Interviewer: The target is TonB from Kingella: MEDKPHQGNNGNSIVDGGYINLPNPKYPATALEKQEEGTVKLAVVVGPDGSVKSVSITQASSSAALNNAAKNAARKARYEPKKVNGEPVTTRFTTSFTFKLE

The starting antibody Fv, numbered sequentially along each chain (H: heavy, L: light, target residues unprefixed), is: VH: QVQLVQSGAEVKKPGSSVKVSCKASGYTFTDLAINWVRQAPGQGLEWIGQIFPEDDQANYNAKFQGRVTITVDKSTTTAYMELSSLRSEDTAVYFCAGNIVTETRYGMSYWGQGTTVTVSS VL: DIQMTQSPSSLSASVGDRVTITCKASQDIYNDLAWYQQKPGKAPKFLIYYADTLDWGVPDRFSGSGSGTDFTLTISSLQPEDFATYFCQQLDLYPYTFGQGTKLEIK

Modelled complex:
């Protein structure tokens, strides 16, 4: 799920951040063997330079392997921090990964 | 004040099961994930697993493969850990511990008093 | 599983000493490390999160540092109440493993 940019008003501008590229997580072999599925929700803190400062699971799936895979994928993504009056600031995002067998 | 109050000491025979309770109070029950951690006599801490009370999602240390079940009862704000097929190596103090759901990196901020489980023939 | 290795396993020191305890992760855990203090017969007490940030009420003689794989807990001037066992824990990936502990004893 992506945040979209929007702009403030009255001489200030605020651009909401978002992810630039969210990689597809590799389906863990142990989760494939057990046919585990689920959605993992995460919070990501990104510094003004766009680097990932932290990733936290805020809603886990029932599979530790899927949870770990989601956290690793979130760390590999690139994020664009929120800007306040053209200045990037430390920004917290939420994101999720859905693991589904087809 | 966050409080986690655990059930009393248990003495069990090998092959049986134990169910330890952890009564939570002083906060909104879904704000903390509940972890279970054990400590064998003279040994270090071992993480057993975690449950998120909001959606009943539990995650387990694979070491306890198929022997542990962590549950919650929201109506009584109580978490449970049940360990089956007990062995003498399961003799330990079992702690419940809470971490803030919105930021697991904070670690286990709140701890129960511990429950001694002794497994002997 | 991520292994956490503490050094030393035990340490003797005097009141007023500066003490350093290390914790090494078997892989990059970023700054997802917590420290705990445990006294005999008691539950662990939360000290430090994010590798370097003190929990509420923890005396400022305690400090943490490190990122990646190598982490340090320092007590700048040891007090009588600081004799305890100290544990690190990684919170990067499940299972959330602890170090084996460092017992800090009075000399």
């Amino acid at each position: 799920m992506e945040d979209k940019p929007h702009q403030g008003n009255n001489g200030n501008s605020i651009v909401d951040g978002g992810y630039i590229n969210l990689p597809n997580p590799k389906y863990p072999a142990t989760a494939l063997e057990k046919q585990e599925e689920g959605t993992v929700k995460l919070a990501v803190v990104v510094g003004p330079d766009g680097s990932v400062k932290s990733v936290s699971i805020t809603q886990a799936s029932s599979s530790a392997a899927l949870n770990n895979a989601a956290k690793n994928a979130a760390r590999k993504a690139r994020y664009e921090p929120k800007k306040v009056n053209g200045e990037p600031v430390t920004t917290r995002f939420t994101t999720s990964f859905t693991f589904k067998l087809e | 004040q966050v409080q986690l109050v655990q059930s009393g000491a248990e003495v069990k025979k090998p092959g049986s099961s134990v169910k330890v309770s952890c009564k939570a109070s002083g906060y909104t029950f879904t704000d903390l994930a509940i972890n279970w951690v054990r400590q064998a006599p003279g040994q270090g801490l071992e993480w057993i697993g975690q449950i998120f009370p909001e959606d009943d999602q539990a995650n387990y240390n694979a070491k306890f493969q198929g022997r542990v079940t962590i549950t919650v009862d929201k109506s009584t704000t109580t978490a449970y850990m049940e360990l089956s097929s007990l062995r003498s190596e399961d003799t330990a103090v079992y702690f419940c511990a809470g971490n803030i759901v919105t930021e697991t990196r904070y670690g286990m901020s709140y701890w129960g008093q511990g429950t001694t489980v002794t497994v002997s023939s | 599983d991520i292994q956490m290795t503490q050094s030393p396993s035990s340490l003797s020191a005097s009141v007023g000493d500066r003490v350093t305890i290390t914790c090494k992760a078997s892989q990059d855990i970023y700054n997802d490390l917590a420290w705990y203090q445990q006294k005999p017969g008691k539950a662990p007490k939360f000290l430090i999160y994010y590798a370097d940030t003190l929990d509420w009420g923890v005396p400022d003689r305690f400090s943490g540092s490190g990122s990646g794989t190598d982490f340090t807990l320092t007590i700048s001037s040891l007090q009588p109440e600081d004799f305890a066992t100290y544990f690190c824990q990684q919170l990067d990936l499940y299972p959330y493993t602890f170090g084996q502990g460092t017992k800090l004893e009075i000399k």

Designer: Every structure and binding outcome here comes from computation rather than experiment.

Interviewer: L:L93, in CDR-L3, rests against N68 on the target's helix. Is predicted binding preserved, improved or reduced following L:L93->M?

Designer: Greatly reduced, and the variant has no reliable modelled pose. Methionine is also hydrophobic, but longer and more flexible, so leucine's compact, branched shape may be what matters.

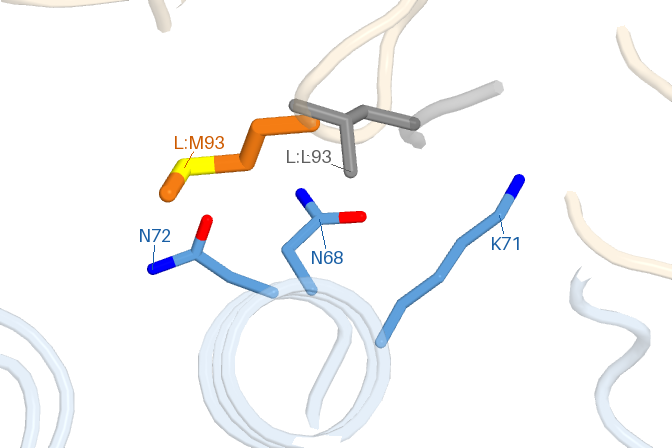
L:L93->M near N68, K71 and N72, with the old side chain gray, the new one orange and target residues blue. Each close-up shows one of several predicted models, with close polar atoms joined by dashes; the description keeps to bonds found in a majority of the models.

Interviewer: H:N59, in CDR-H2, hydrogen-bonds to N67 and the backbone of S61 and A64. How would you characterise the impact of H:N59->E on the bound state?

Designer: It is predicted to be destabilised, with the pose uncertain. Asparagine both donates and accepts hydrogen bonds, whereas charged glutamate is longer and only accepts, so it probably cannot serve the same partners.

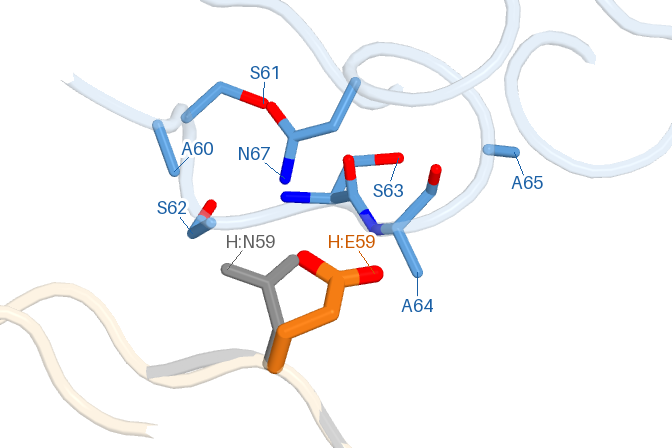
H:N59->E laid onto the parent's pose, near S61, A64 and N67.

Interviewer: H:V101, in CDR-H3, only grazes the target strand at I57 and T58. Should I expect H:V101->L to bind better or worse than the parent?

Designer: Better; predicted binding improves, and this becomes the parent. Leucine reaches T58, H:F52 gains packing on I57 and T58, and H:Y106 settles against S56. The hydrogen bonds from H:D55 to Q59 and H:E103 to S56 disappear, as does the L:D92 salt bridge to K71. Closer packing along the strand apparently outweighs those losses.

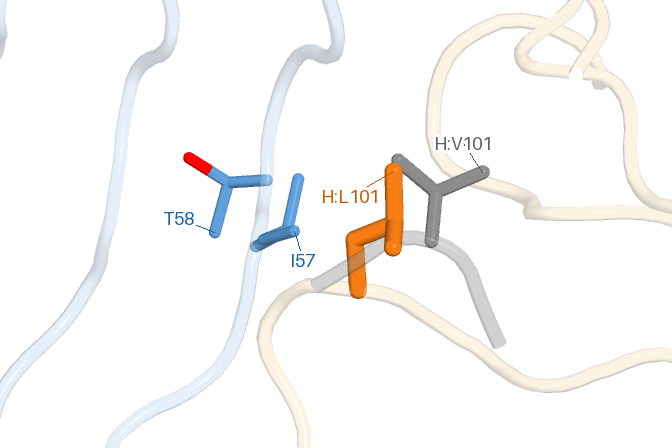
H:V101->L beside I57 and T58.

Interviewer: Assume L:L93->M were introduced into this new parent, where the leucine still lies against N68. Is binding predicted to drop?

Designer: Yes, sharply, and again no dependable pose emerges. The same result in both backgrounds suggests a local preference that better heavy-chain packing cannot offset.

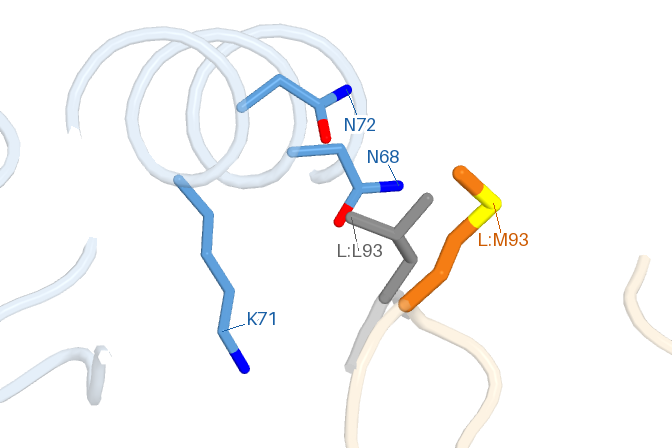
L:L93->M laid onto the parent's pose, near N68, K71 and N72.

Interviewer: L:Y96, in CDR-L3, makes only slight contact with I57 and K71. Does L:Y96->M strengthen the binder's hold?

Designer: No, predicted binding gets much weaker, and the model cannot place the variant with confidence. Such slight contacts don't explain that. The ring might support the neighbouring loops, as this position often does in antibodies.

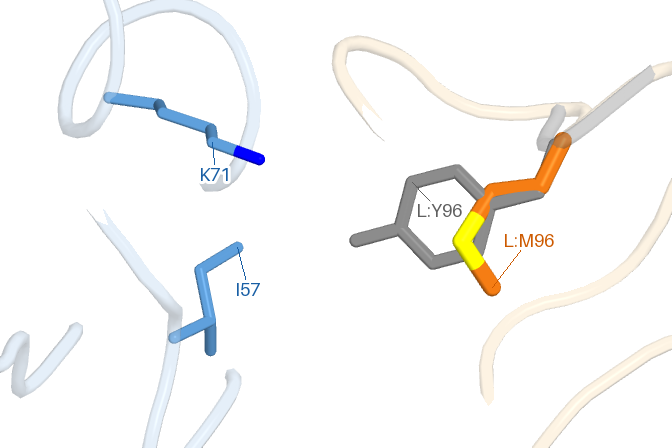
L:Y96->M laid onto the parent's pose, near I57 and K71.

Interviewer: L:Y30, in CDR-L1, leans on R75 of the helix. How is binding affected by L:Y30->I?

Designer: Very negatively in the prediction, which yields no trustworthy pose. Tyrosine offers arginine a broad surface. Isoleucine is shorter and branches at the beta carbon, next to the backbone, which may fit this loop poorly.

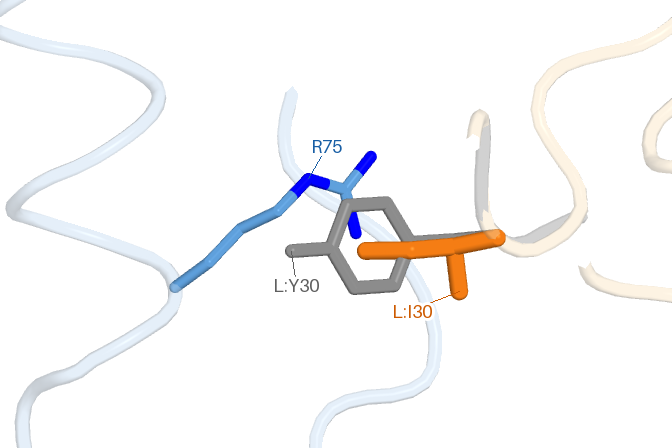
L:Y30->I laid onto the parent's pose, beside R75.

Interviewer: H:D55, in CDR-H2, now just brushes Q59 and A60. Does H:D55->N preserve, improve or reduce binding?

Designer: It improves predicted binding, so the mutation is carried forward. The asparagine packs against Q59. It is nearly aspartate's size, but neutral and able to donate a hydrogen bond, which plausibly suits this uncharged stretch where the strand turns into a loop.

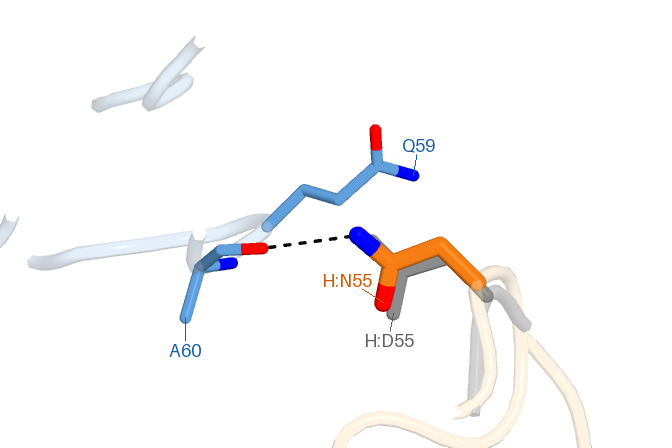
H:D55->N beside Q59 and A60.

Interviewer: With L:Y30 still against R75, what impact does L:Y30->T have on the bound state?

Designer: The modelled bound state is strongly destabilised. Threonine still packs against R75, so a missing contact isn't the explanation. It shares isoleucine's beta branch, which adds to the suspicion that this shape is the trouble.

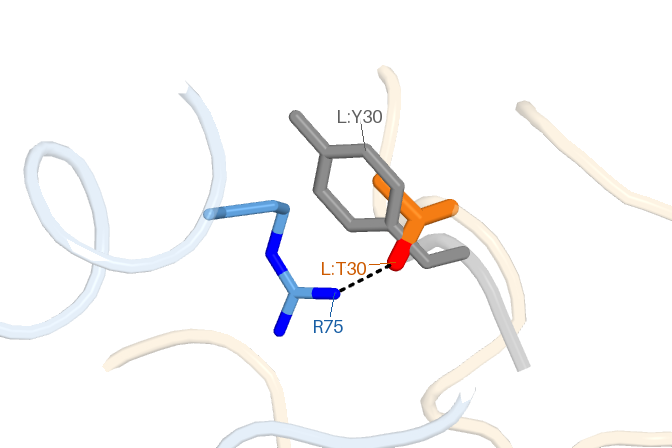
L:Y30->T beside R75.

Interviewer: L:Y30->A removes the ring that meets R75 and leaves a methyl group. Would it bind better or worse than the parent?

Designer: Worse; predicted binding drops, though less than with threonine or isoleucine. Alanine hardly reaches R75. I infer that losing the packing has a cost, and that a beta branch costs more.

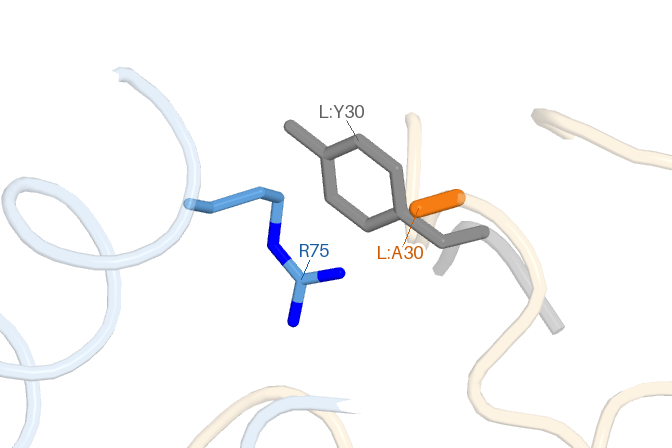
L:Y30->A beside R75.

Interviewer: L:D32, in CDR-L1, forms salt bridges with K71 and R75. If L:D32->E goes in, is binding predicted to drop?

Designer: No, it is predicted to stay level, and the parent stands. Glutamate gives up K71 but keeps the R75 salt bridge, packs against that arginine and hydrogen-bonds to the V55 backbone. With the charge conserved, the exchange seems about even.

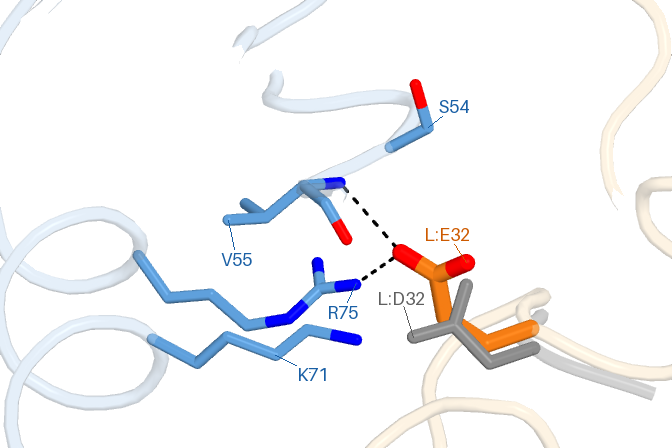
L:D32->E among S54, V55, K71 and R75.

Interviewer: L:Y94, in CDR-L3, contacts I57, A64 and N67, and its backbone hydrogen-bonds to N68. Does L:Y94->E strengthen the hold on the target?

Designer: No, computed binding stays roughly where it was, so tyrosine remains. Glutamate loses I57 but keeps the A64 contact and the backbone bond, and adds a hydrogen bond to N67. That bond may compensate for the missing ring.

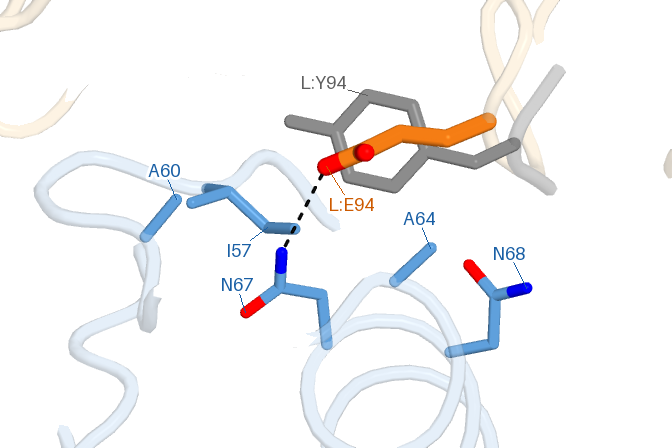
L:Y94->E near I57, A64, N67 and N68.

Interviewer: Back at the tyrosine resting on R75, how is binding affected by L:Y30->L?

Designer: It isn't, really, according to the prediction, and the parent is unchanged. Leucine packs against K53 and S54 as well as R75. L:N31 now bonds to the K53 backbone through its own backbone, while L:D32 trades its R75 salt bridge for contacts with S54 and V55. Leucine branches one carbon further out than isoleucine, so this fits a preference for bulk without a beta branch.

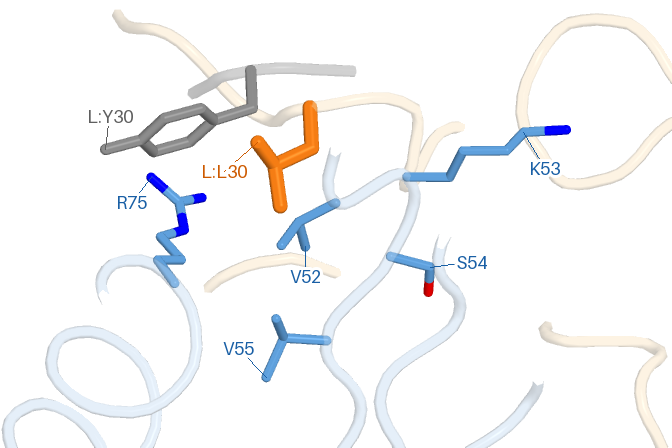
L:Y30->L near K53, S54 and R75.

Interviewer: L:D92, in CDR-L3, has a salt bridge to R75 and a backbone hydrogen bond to K71. Is binding preserved, improved or reduced after L:D92->E?

Designer: Preserved, in the model, and the mutation is not kept. Glutamate retains the backbone bond, and both packs and forms salt bridges with K71 and R75. Extra charge pairing seems to buy little here, perhaps because water competes for these groups.

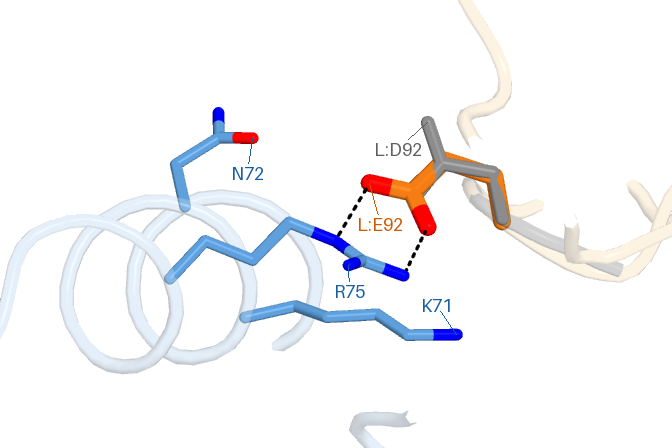
L:D92->E near K71, N72 and R75.

Interviewer: L:D92->R reverses the charge of that R75 partner. What does it do to the bound state?

Designer: The prediction is severe destabilisation, with no convincing pose. Arginine would bring a positive charge up to K71 and R75, so repulsion is the likely cause.

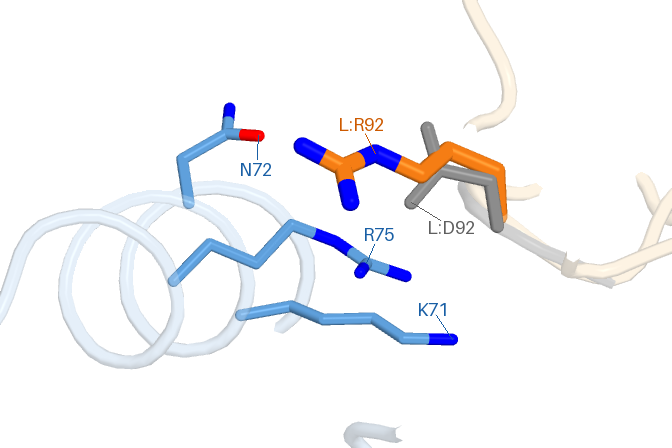
L:D92->R laid onto the parent's pose, near K71, N72 and R75.

Interviewer: L:D92->Y replaces the same salt-bridging aspartate with a neutral ring. Better or worse than the parent?

Designer: Better; predicted binding improves, and this is the new parent. Tyrosine keeps the backbone bond and packs against K71, while L:N31 gains a hydrogen bond to R75. So the position doesn't need an acid. A ring against lysine's long side chain, helped by the new bond nearby, seems to more than replace the salt bridge.

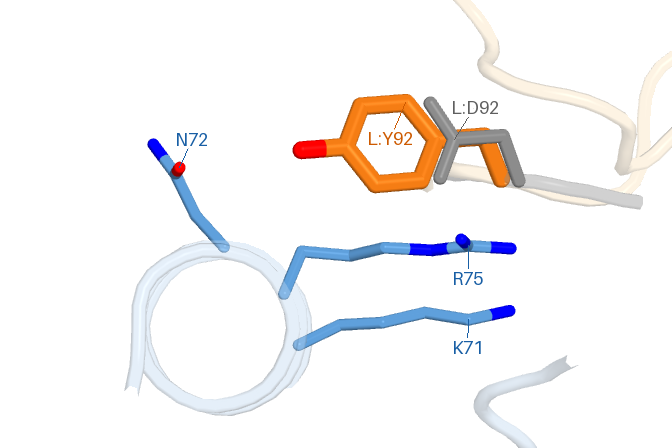
L:D92->Y near K71, N72 and R75.

Interviewer: L:Y94 still touches I57, A64 and N67, with its backbone bonded to N68. Suppose we introduce L:Y94->H. Is binding predicted to fall?

Designer: Yes, steeply. Histidine keeps only the backbone bond. H:N59 also loses its bond to A64, although L:D32 gains a salt bridge to K71. Tyrosine and glutamate both engage A64 and N67, so that reach probably matters more than having a ring.

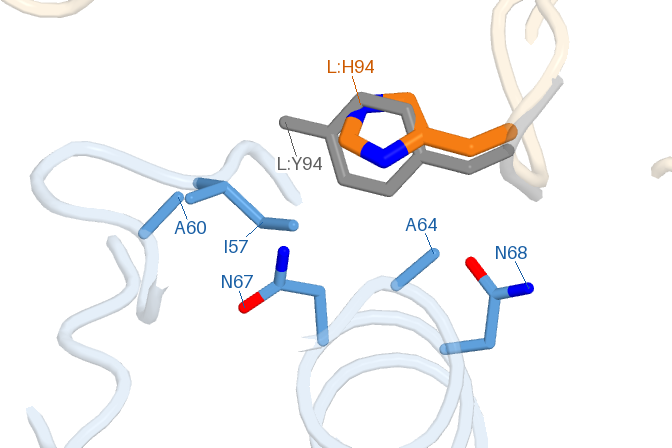
L:Y94->H near I57, A64, N67 and N68.

Interviewer: Does L:L93->N, at the leucine lying against N68, strengthen the binder's hold?

Designer: No, modelled binding gets weaker. Asparagine still packs against N68, and new links join H:N55 to Q59 and L:D32 to K71. However, H:N55, H:Q57 and H:N59 lose their bonds to the backbone of A60, S62 and A64, respectively. Leucine's combination of shape and hydrophobicity may help seat the whole interface, since methionine and asparagine each supply only one of the two.

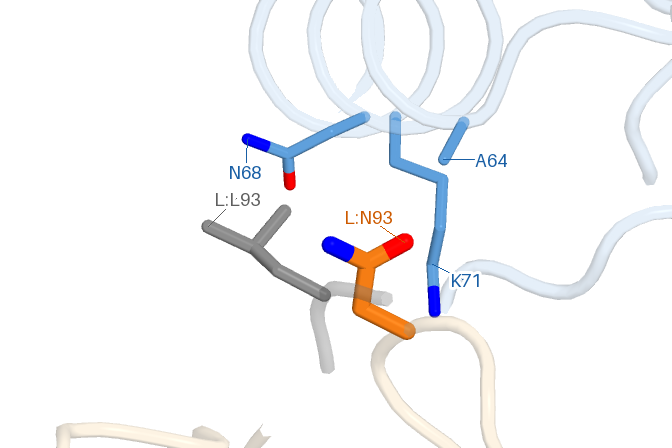
L:L93->N near A64, N68 and K71.

Interviewer: In this parent, L:D32 has its salt bridge to R75. How does L:D32->I affect binding?

Designer: Very negatively, as computed, and the pose becomes unreliable. Isoleucine cannot pair with arginine. Since glutamate is tolerated, the lost negative charge is a likely cause, though the change in shape could contribute.

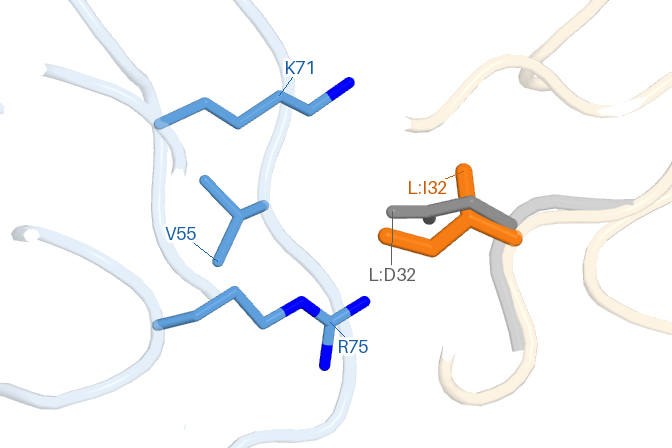
L:D32->I laid onto the parent's pose, near V55, K71 and R75.

Interviewer: Which design comes out best overall?

Designer: The one carrying H:V101->L + H:D55->N + L:D92->Y. It is predicted to bind far better than the start, with moderate confidence in the modelled interface. Its sequence is: VH: QVQLVQSGAEVKKPGSSVKVSCKASGYTFTDLAINWVRQAPGQGLEWIGQIFPENDQANYNAKFQGRVTITVDKSTTTAYMELSSLRSEDTAVYFCAGNILTETRYGMSYWGQGTTVTVSS VL: DIQMTQSPSSLSASVGDRVTITCKASQDIYNDLAWYQQKPGKAPKFLIYYADTLDWGVPDRFSGSGSGTDFTLTISSLQPEDFATYFCQQLYLYPYTFGQGTKLEIK

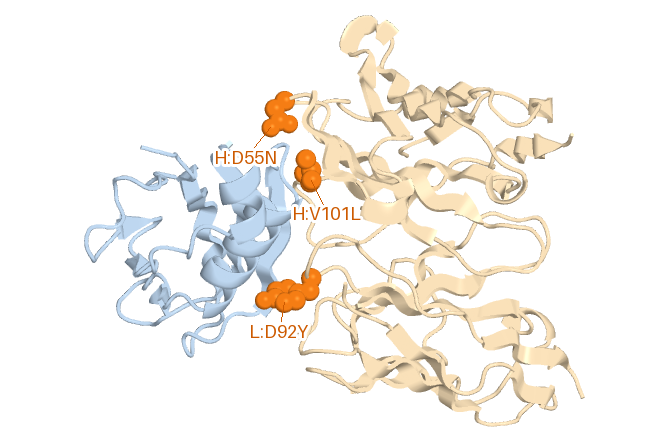
The whole final complex, with the target pale blue, the binder pale orange and the side chains that differ from the start as orange spheres.

Interviewer: What does this target want from a binder?

Designer: The predictions favor close packing along the strand from S56 to Q59, supplied by H:F52 and H:Y106 and encouraged by leucine at H:101. Around Q59 to A64, they favor neutral amides: H:N55, H:Q57 and H:N59 all hydrogen-bond to the target's backbone, and acids fare worse at H:55 and H:59.

Along the helix, they favor leucine at L:93 against N68, and a side chain at L:94 that reaches A64 and N67, either tyrosine or glutamate. K71 takes backbone hydrogen bonds from L:L91 and L:Y92, and is better served by tyrosine at L:92 than by an acid. R75 is best met by an acid at L:32, with tyrosine or leucine at L:30.

The predictions argue against positive charge at L:92, small or beta-branched residues at L:30, isoleucine at L:32, methionine or asparagine at L:93, and histidine at L:94. They also favor keeping L:Y96, even though it makes so little direct contact with the target.